User: What is the target?

Expert: It is FixT, a transcriptional regulator protein from the Sinorhizobium/Ensifer group.

User: Here are its sequence and that of the starting design, a 94-residue minibinder.

Target: MLDGKTIIVVAADQGLRRSVAFALEVEGYYTESYDSVQKSEASCREALCAIVDDDILRTEPQAAAQFLSNRGGRAILLVDGLSALQPPVDYATLTKPFTGADLLGVINSLVVAAK

Starting binder: SFLRFLLFFFKRHRHTLDREGFRFLLERLKSSIKALARKNKKNGKNAYLYKFVLEYLYKLYQQVSRYFKNGKKPSEELKDKIERFLEKVVEDLA

In silico complex, binder last:
């Protein structure tokens, strides 16, 4: 049980936001979904981690890069195929397409690494 | 919708369901979700959603089956997971 831990989901695509939220919420996480990093700023300080679609990095690159780097490694960037040629050191990546199990595995790795 | 019926059915009977009751619930849920997935396949917007839903349903199916195979009834924790799943399915798919 994750004692009220919240995960932030930021993606322009509503379908992706809904899908990621479902995969997390059935496992007992709370989620807050946004279509921009700016909208998530009020909630992100206490979140367990943030999941950001790479489309966000393309549409608001400076804000998204700063958002990801400010998480202390508690962030996951969802990337298309080979577009993740140089992943940043201080956050994880997860390549599309992925399963719910893939997503949960990355989250669990972040939680373990933070201890 | 039929998904809402399944949710209310489970809520009302969760303490008395036997093996056949759980099997009926989960098989009907699987069939309904697959039918919705076929209807919404055209635009691809929900490809991850239905995949994740069926993936989690399969995990629940395995857990329920394991309890009955061991001569036990599903725990209250597992029933909570099933109810939460049904609530999310109704919210997201219905």
């Amino acid at each position: 049980m994750l004692d009220g831990k919240t995960i932030i989901v930021v993606a322009a695509d509503q379908g992706l936001r809904r899908s990621v939220a479902f995969a997390l919420e059935v496992e007992g996480y709370y989620t807050e979904s946004y279509d921009s990093v700016q909208k998530s700023e009020a909630s992100c300080r206490e979140a367990l981690c943030a999941i950001v679609d790479d489309d966000i990095l393309r549409t608001e690159p400076q804000a998204a890069a700063q958002f990801l780097s400010n998480r202390g490694g508690r962030a996951i960037l969802l990337v298309d195929g080979l577009s993740a040629l140089q992943p940043p050191v201080d956050y994880a990546t997860l390549t599309k397409p992925f399963t719910g199990a893939d997503l949960l595995g990355v989250i669990n790795s972040l939680v373990v690494a933070a201890k | 919708s039929f998904l809402r019926f399944l949710l209310f059915f489970f809520k009302r009977h969760r303490h008395t369901l036997d093996r056949e009751g759980f099997r009926f619930l989960l098989e009907r849920l699987k069939s309904s979700i697959k039918a919705l997935a076929r209807k919404n396949k055209k635009n691809g917007k929900n490809a991850y959603l239905y995949k994740f839903v069926l993936e989690y349903l399969y995990k629940l199916y395995q857990q329920v089956s394991r309890y009955f195979k061991n001569g036990k009834k599903p725990s209250e924790e597992l029933k909570d997971k099933i109810e939460r799943f049904l609530e999310k399915v109704v919210e997201d798919l219905a």

Where is the site?

Expert: It spans the target's helical stretch from Gln14 to Glu27, plus Gly28 and a patch from Phe98 to Ala101. The binder faces it with helices 3 and 4. All structures and binding effects here are computed estimates, with no experimental test behind them.

User: The first step is Asp92Arg in the binder. What happens?

Expert: The modelled interaction gets stronger. Asp92, on helix 4, makes only a backbone hydrogen bond to the target's Arg18. Arginine keeps it, packs against Phe22 and forms a salt bridge with Glu25. A long, positive side chain seems to suit this acidic spot, even though the binder's Glu91 now sits near Glu25 too. This design becomes the current lead.

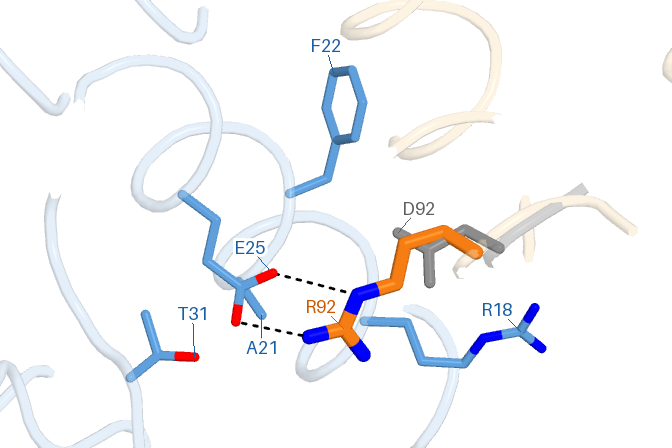
Asp92Arg near target Arg18, Phe22 and Glu25, with the old side chain gray, the new one orange and target residues blue. The close-ups each come from a single predicted structure, whose polar contacts are dashed; the text goes by what most predictions agree on, which may be fewer bonds.

User: What about Phe85Leu?

Expert: That makes the modelled interaction much weaker, so Phe85 stays. Both side chains reach from helix 4 to the target's Phe22, so the contacts alone don't explain the drop. Leucine may offer too little surface to that ring, or support the binder's fold less well.

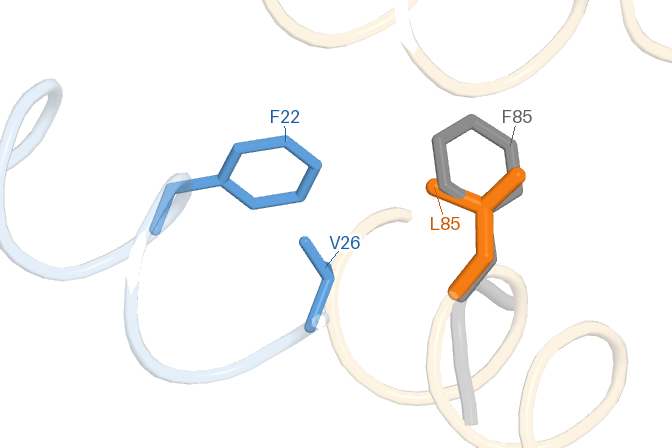
Phe85Leu beside target Phe22 and Val26.

User: And Thr16Arg, Tyr48Gln and Arg84Leu together?

Expert: The modelled interaction strengthens, and all three enter the current lead. On helix 3, Tyr48 lies against the target's Leu16, Pro97 and Phe98, whereas glutamine rests on Ser19. Leu84 keeps arginine's contact with Val26, plausibly a better hydrophobic match. Loop position 16 has no steady target contact either way. The gain comes despite losing the binder's Phe52 contact with Phe22 and its Lys88 salt bridge to Glu25, and no single substitution can be credited.

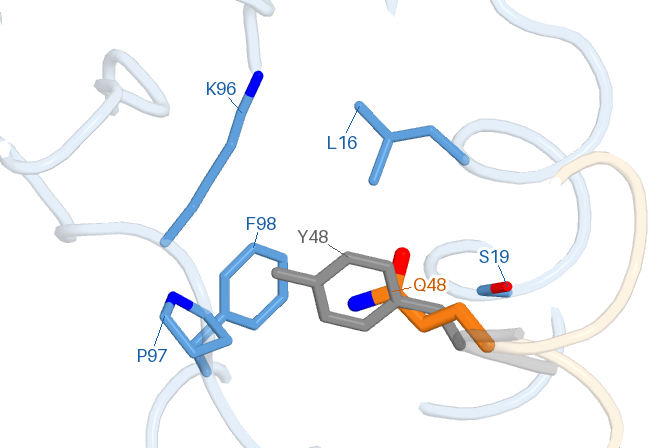
Tyr48Gln with target Leu16, Ser19, Pro97 and Phe98.

User: How do Val53Phe and Tyr56Val fare?

Expert: The modelled interaction becomes far weaker, and the pair is dropped. In the current lead, these helix 3 residues cover the target's Phe22 and Val26, respectively. The variant has no reliable placement, so crowding at 53 and lost reach at 56 are only possibilities.

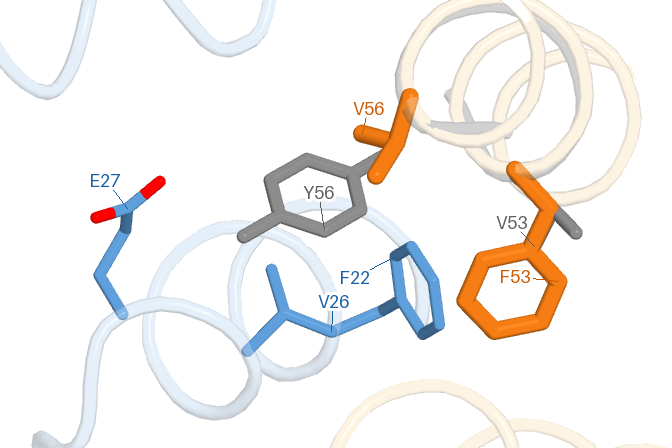
Val53Phe and Tyr56Val overlaid on the earlier pose, near target Phe22, Val26 and Glu27.

User: What does Gln48His do?

Expert: It sharply weakens the modelled interaction. Glutamine packs against the target's Ser19, while histidine only grazes Ser19 and Leu16. The ring may fit less well than a flexible amide, and a new hydrogen bond from the binder's Tyr56 to Glu27 does not compensate. Gln48 remains.

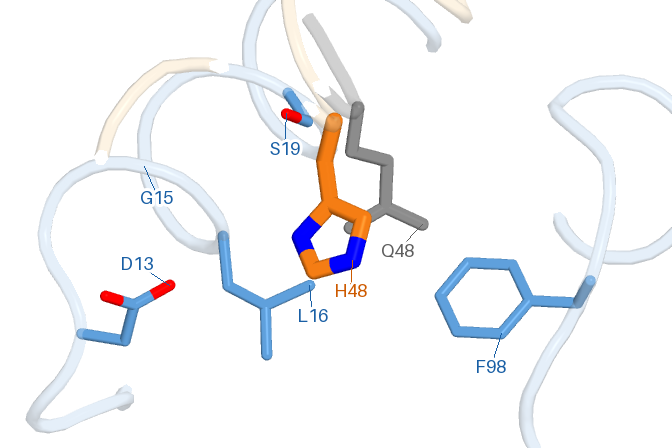
Gln48His near target Leu16 and Ser19.

User: Next, Asn46Gln with Leu84His?

Expert: The modelled interaction gets weaker, so neither is kept. The binder's loop residue Asn46 hydrogen-bonds to the target's Arg18, which the longer glutamine hardly reaches. His84 retains the Val26 contact and adds a hydrogen bond to Glu25's backbone. At target Ser19, a hydrogen bond from Gln48 replaces one from Leu49's backbone, and the binder's Phe52 regains Phe22. Losing the Arg18 bond may matter, but the two substitutions' effects can't be separated.

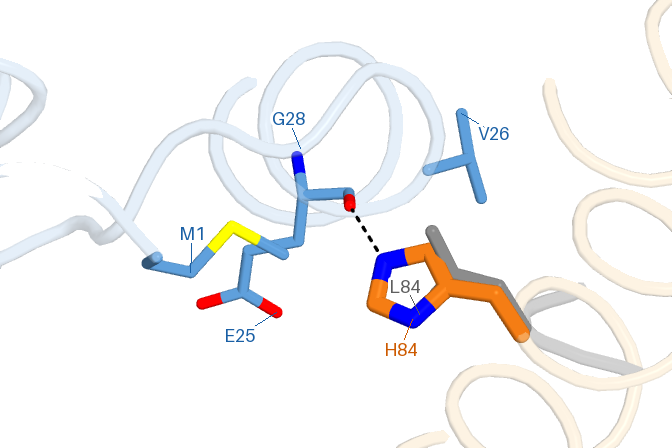
Leu84His beside target Glu25, Val26 and Gly28.

User: What follows from Phe24Glu and Val53Met?

Expert: A stronger modelled interaction, and both join the current lead. Position 24, on helix 2, makes no steady target contact before or after. Methionine, like valine, packs on the target's Phe22, and its flexibility may improve the fit. The binder's Lys88 recovers its Glu25 salt bridge, Arg92 gains packing against Phe22, and Gln48 takes over the Ser19 hydrogen bond from Leu49. The credit belongs to the pair.

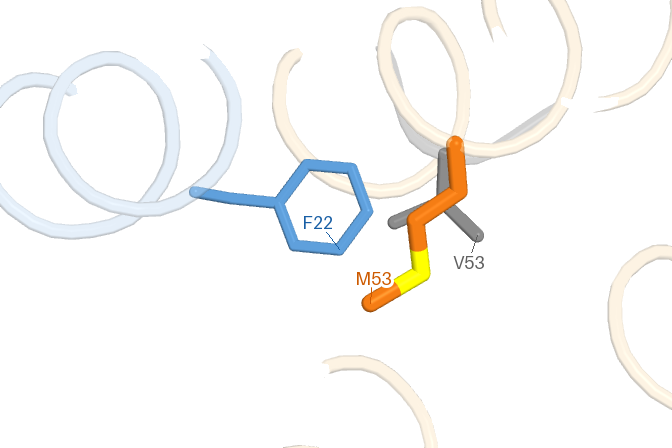
Val53Met against target Phe22.

User: How about Ser31Arg, Lys45Asp and Tyr56His?

Expert: The modelled interaction is about unchanged, and the current lead stands. Position 31, on helix 2, has no steady contact with either side chain. Lys45, in a loop, brushes the target's Gln14 and Gly15, while aspartate sits near the like-charged Asp13. His56 still packs on Val26 but lacks tyrosine's hydrogen bond to its backbone.

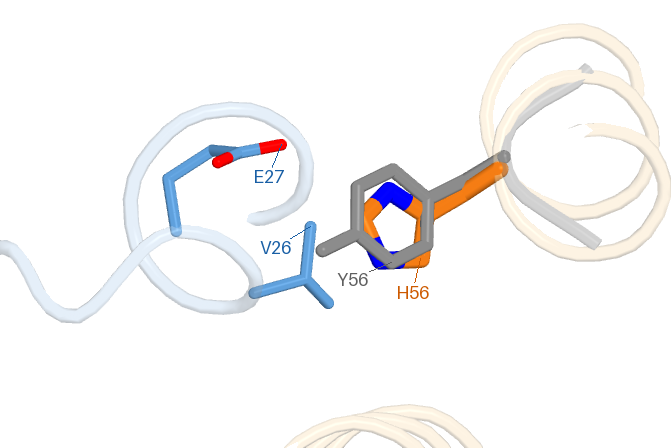
Tyr56His beside target Val26 and Glu27.

User: And Glu55Arg with Leu84Phe?

Expert: The modelled interaction weakens greatly, and both are discarded. Glu55, on helix 3, hydrogen-bonds to the backbone of the target's Gly100, and Leu84 touches Val26. No trustworthy pose emerges for the variant. Arginine cannot accept a hydrogen bond as glutamate does, and phenylalanine may be too bulky, but either explanation is inference.

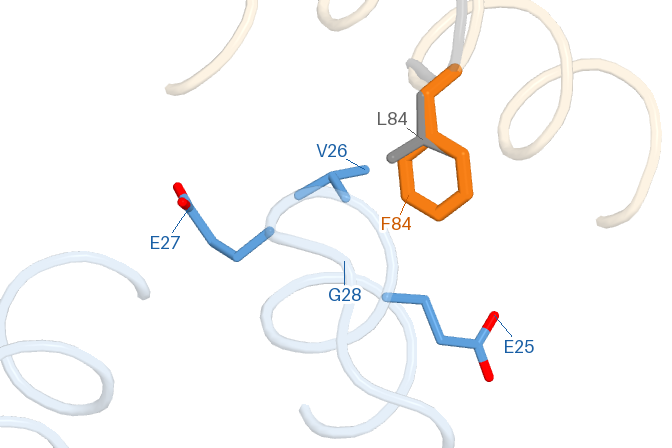
Leu84Phe overlaid on the earlier pose, near target Glu25 and Val26.

User: What about Tyr56His alone?

Expert: The modelled interaction holds roughly level, so Tyr56 stays. Histidine again keeps the packing on the target's Val26 without the backbone hydrogen bond, suggesting that this bond is dispensable when a ring still covers the valine.

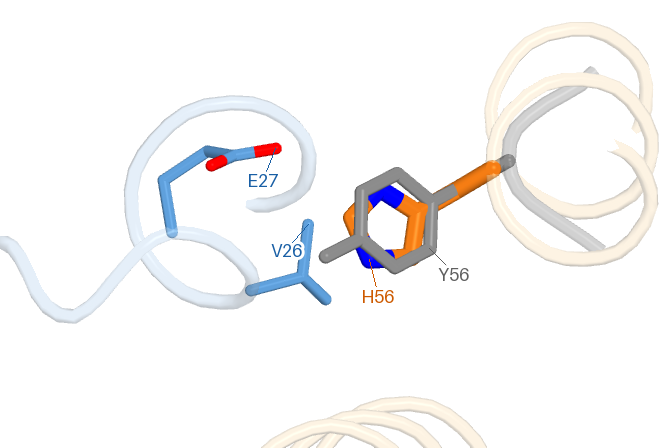
Tyr56His with target Val26 and Glu27.

User: What happens with Phe52Leu, Lys59Arg and Lys88Glu?

Expert: They leave the modelled interaction much weaker and are not retained. In the current lead, Phe52 spans the target's Ser19, Ala23, Phe98, Thr99 and Gly100. Lys59 pairs with Glu27, and Lys88 pairs with Glu25 while packing on Phe22 and Val26. The variant cannot be placed confidently. Leucine may underfill the hollow, and Glu88 would be expected to repel Glu25.

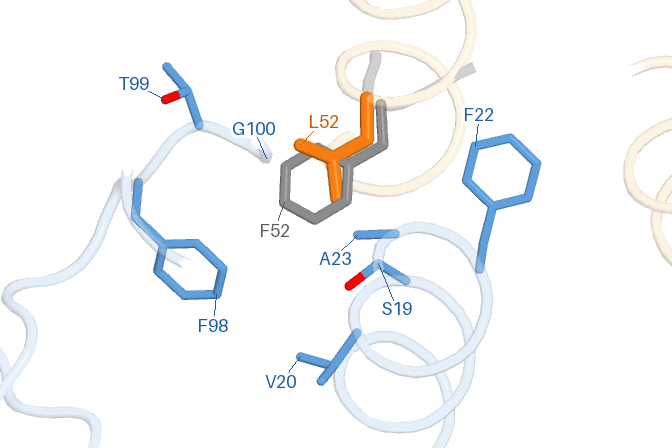
Phe52Leu among target Ser19, Ala23, Phe98, Thr99 and Gly100.

User: And Lys34Glu, Tyr56His and Lys69Arg?

Expert: There is little change in the modelled interaction, and none is adopted. Positions 34 and 69, on helices 2 and 3, have no steady target contacts, old or new. His56 again keeps only the packing on Val26, while the binder's Glu55 adds a hydrogen bond to the target's Ala101 backbone.

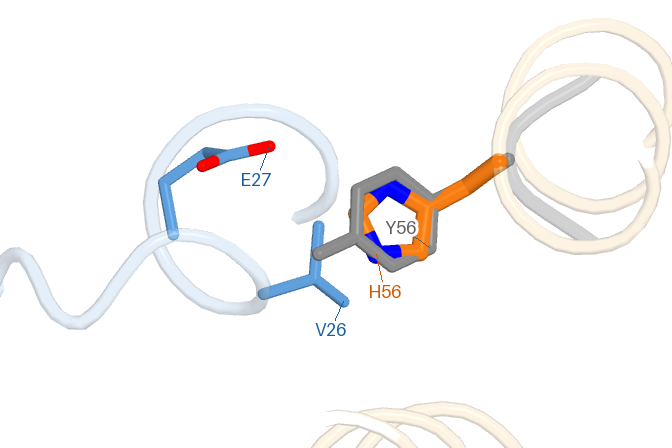
Tyr56His next to target Val26 and Glu27.

User: What does Lys45Asp do by itself?

Expert: It leaves the modelled interaction essentially the same, so Lys45 remains. Lysine skims the target's Gln14 and Gly15, and aspartate skims only Gly15. Such marginal contact probably explains why reversing the charge matters so little.

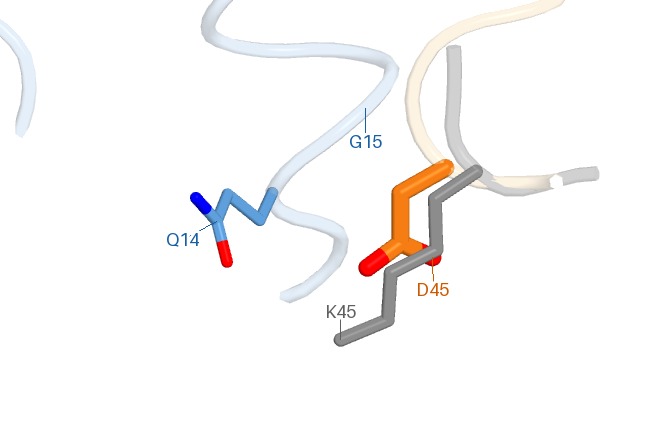
Lys45Asp near target Gln14 and Gly15.

User: How do Asp18Thr, Tyr56Arg and Leu84Arg compare?

Expert: The modelled interaction is far weaker, and the current lead is kept. Loop position 18 makes no steady target contact either way. Both arginines still touch the target's Val26, and Arg84 also reaches Gly28. Arg56 trades tyrosine's backbone hydrogen bond for a salt bridge to Glu27, but the binder's Lys59 loses its own, and Arg92 leaves Phe22. The new charge may simply displace an existing partner, though no substitution is isolated.

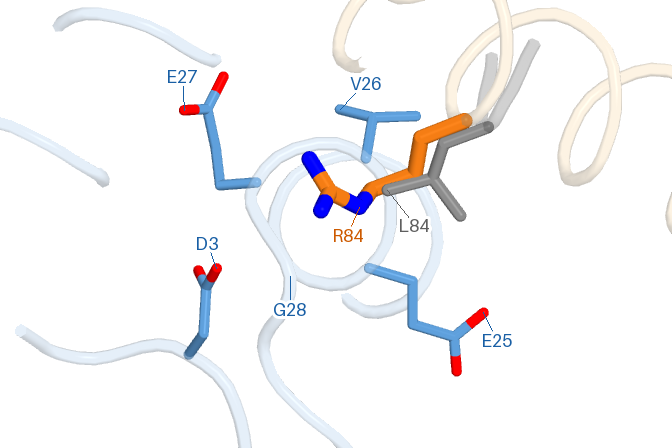
Leu84Arg near target Val26, Glu27 and Gly28.

User: What about Lys45Thr, Phe52Ser and Glu55His?

Expert: The modelled interaction weakens steeply, and all are set aside. No dependable pose shows the new contacts. Lys45 is peripheral, so likelier causes are serine emptying the hollow that Phe52 fills and histidine disrupting Glu55's bond to the target's Gly100.

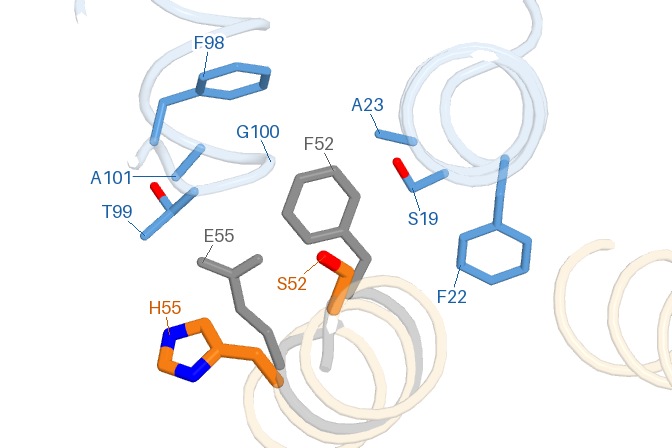
Phe52Ser and Glu55His overlaid on the earlier pose, near target Ala23, Phe98 and Gly100.

User: And Leu49Phe, Phe52Met and Lys88Glu?

Expert: These give a much weaker modelled interaction and are not carried forward. Leu49, on helix 3, lies against the target's Arg18, Ser19 and Phe22. The variant's placement is uncertain, but phenylalanine could crowd that spot, methionine lacks Phe52's broad ring, and Glu88 removes Glu25's lysine partner.

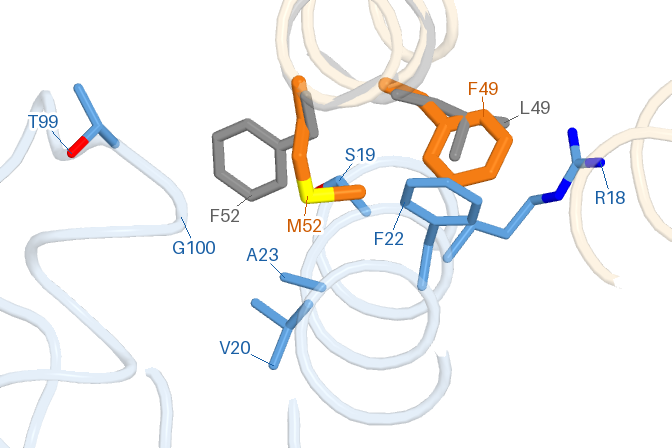
Leu49Phe and Phe52Met overlaid on the earlier pose, near target Arg18, Ser19, Phe22 and Ala23.

User: Which design is best overall?

Expert: The one carrying Thr16Arg, Phe24Glu, Tyr48Gln, Val53Met, Arg84Leu and Asp92Arg. Its modelled interaction is far stronger than the starting design's, and its interface is confidently predicted.

Final binder: SFLRFLLFFFKRHRHRLDREGFRELLERLKSSIKALARKNKKNGKNAQLYKFMLEYLYKLYQQVSRYFKNGKKPSEELKDKIELFLEKVVERLA

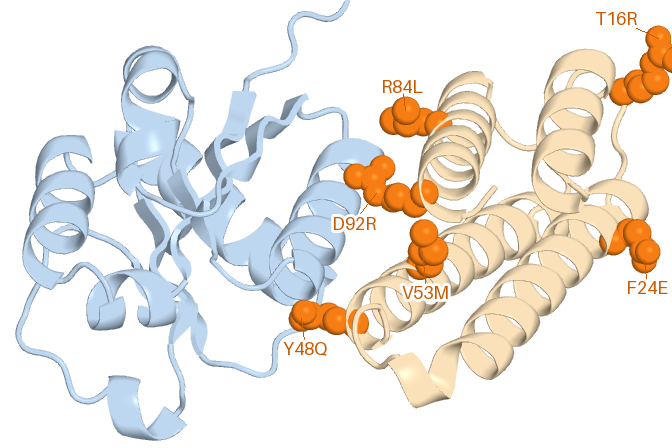
The final complex, with the target pale blue, the binder pale orange and side chains that differ from the start as orange spheres.

User: So what does this target want from a binder?

Expert: The predictions favor hydrophobic cover for the target's Phe22 from Leu49, Met53, Phe85 and Val89, with Phe52 between Ala23 and Phe98. Target Val26 suits Leu84 and a ring at 56, either tyrosine or histidine. Around that core, they favor positive side chains, with Lys88 and Arg92 facing Glu25 and Lys59 facing Glu27. Hydrogen bonds run from the binder's Asn46 to Arg18, Gln48 to Ser19 and Glu55 to Gly100's backbone.

The clearest substitutions to avoid are leucine at 85 and histidine at 48. Replacing Phe52 or Glu55, or making position 88 acidic, also looks unfavorable, though those changes appear only in combinations.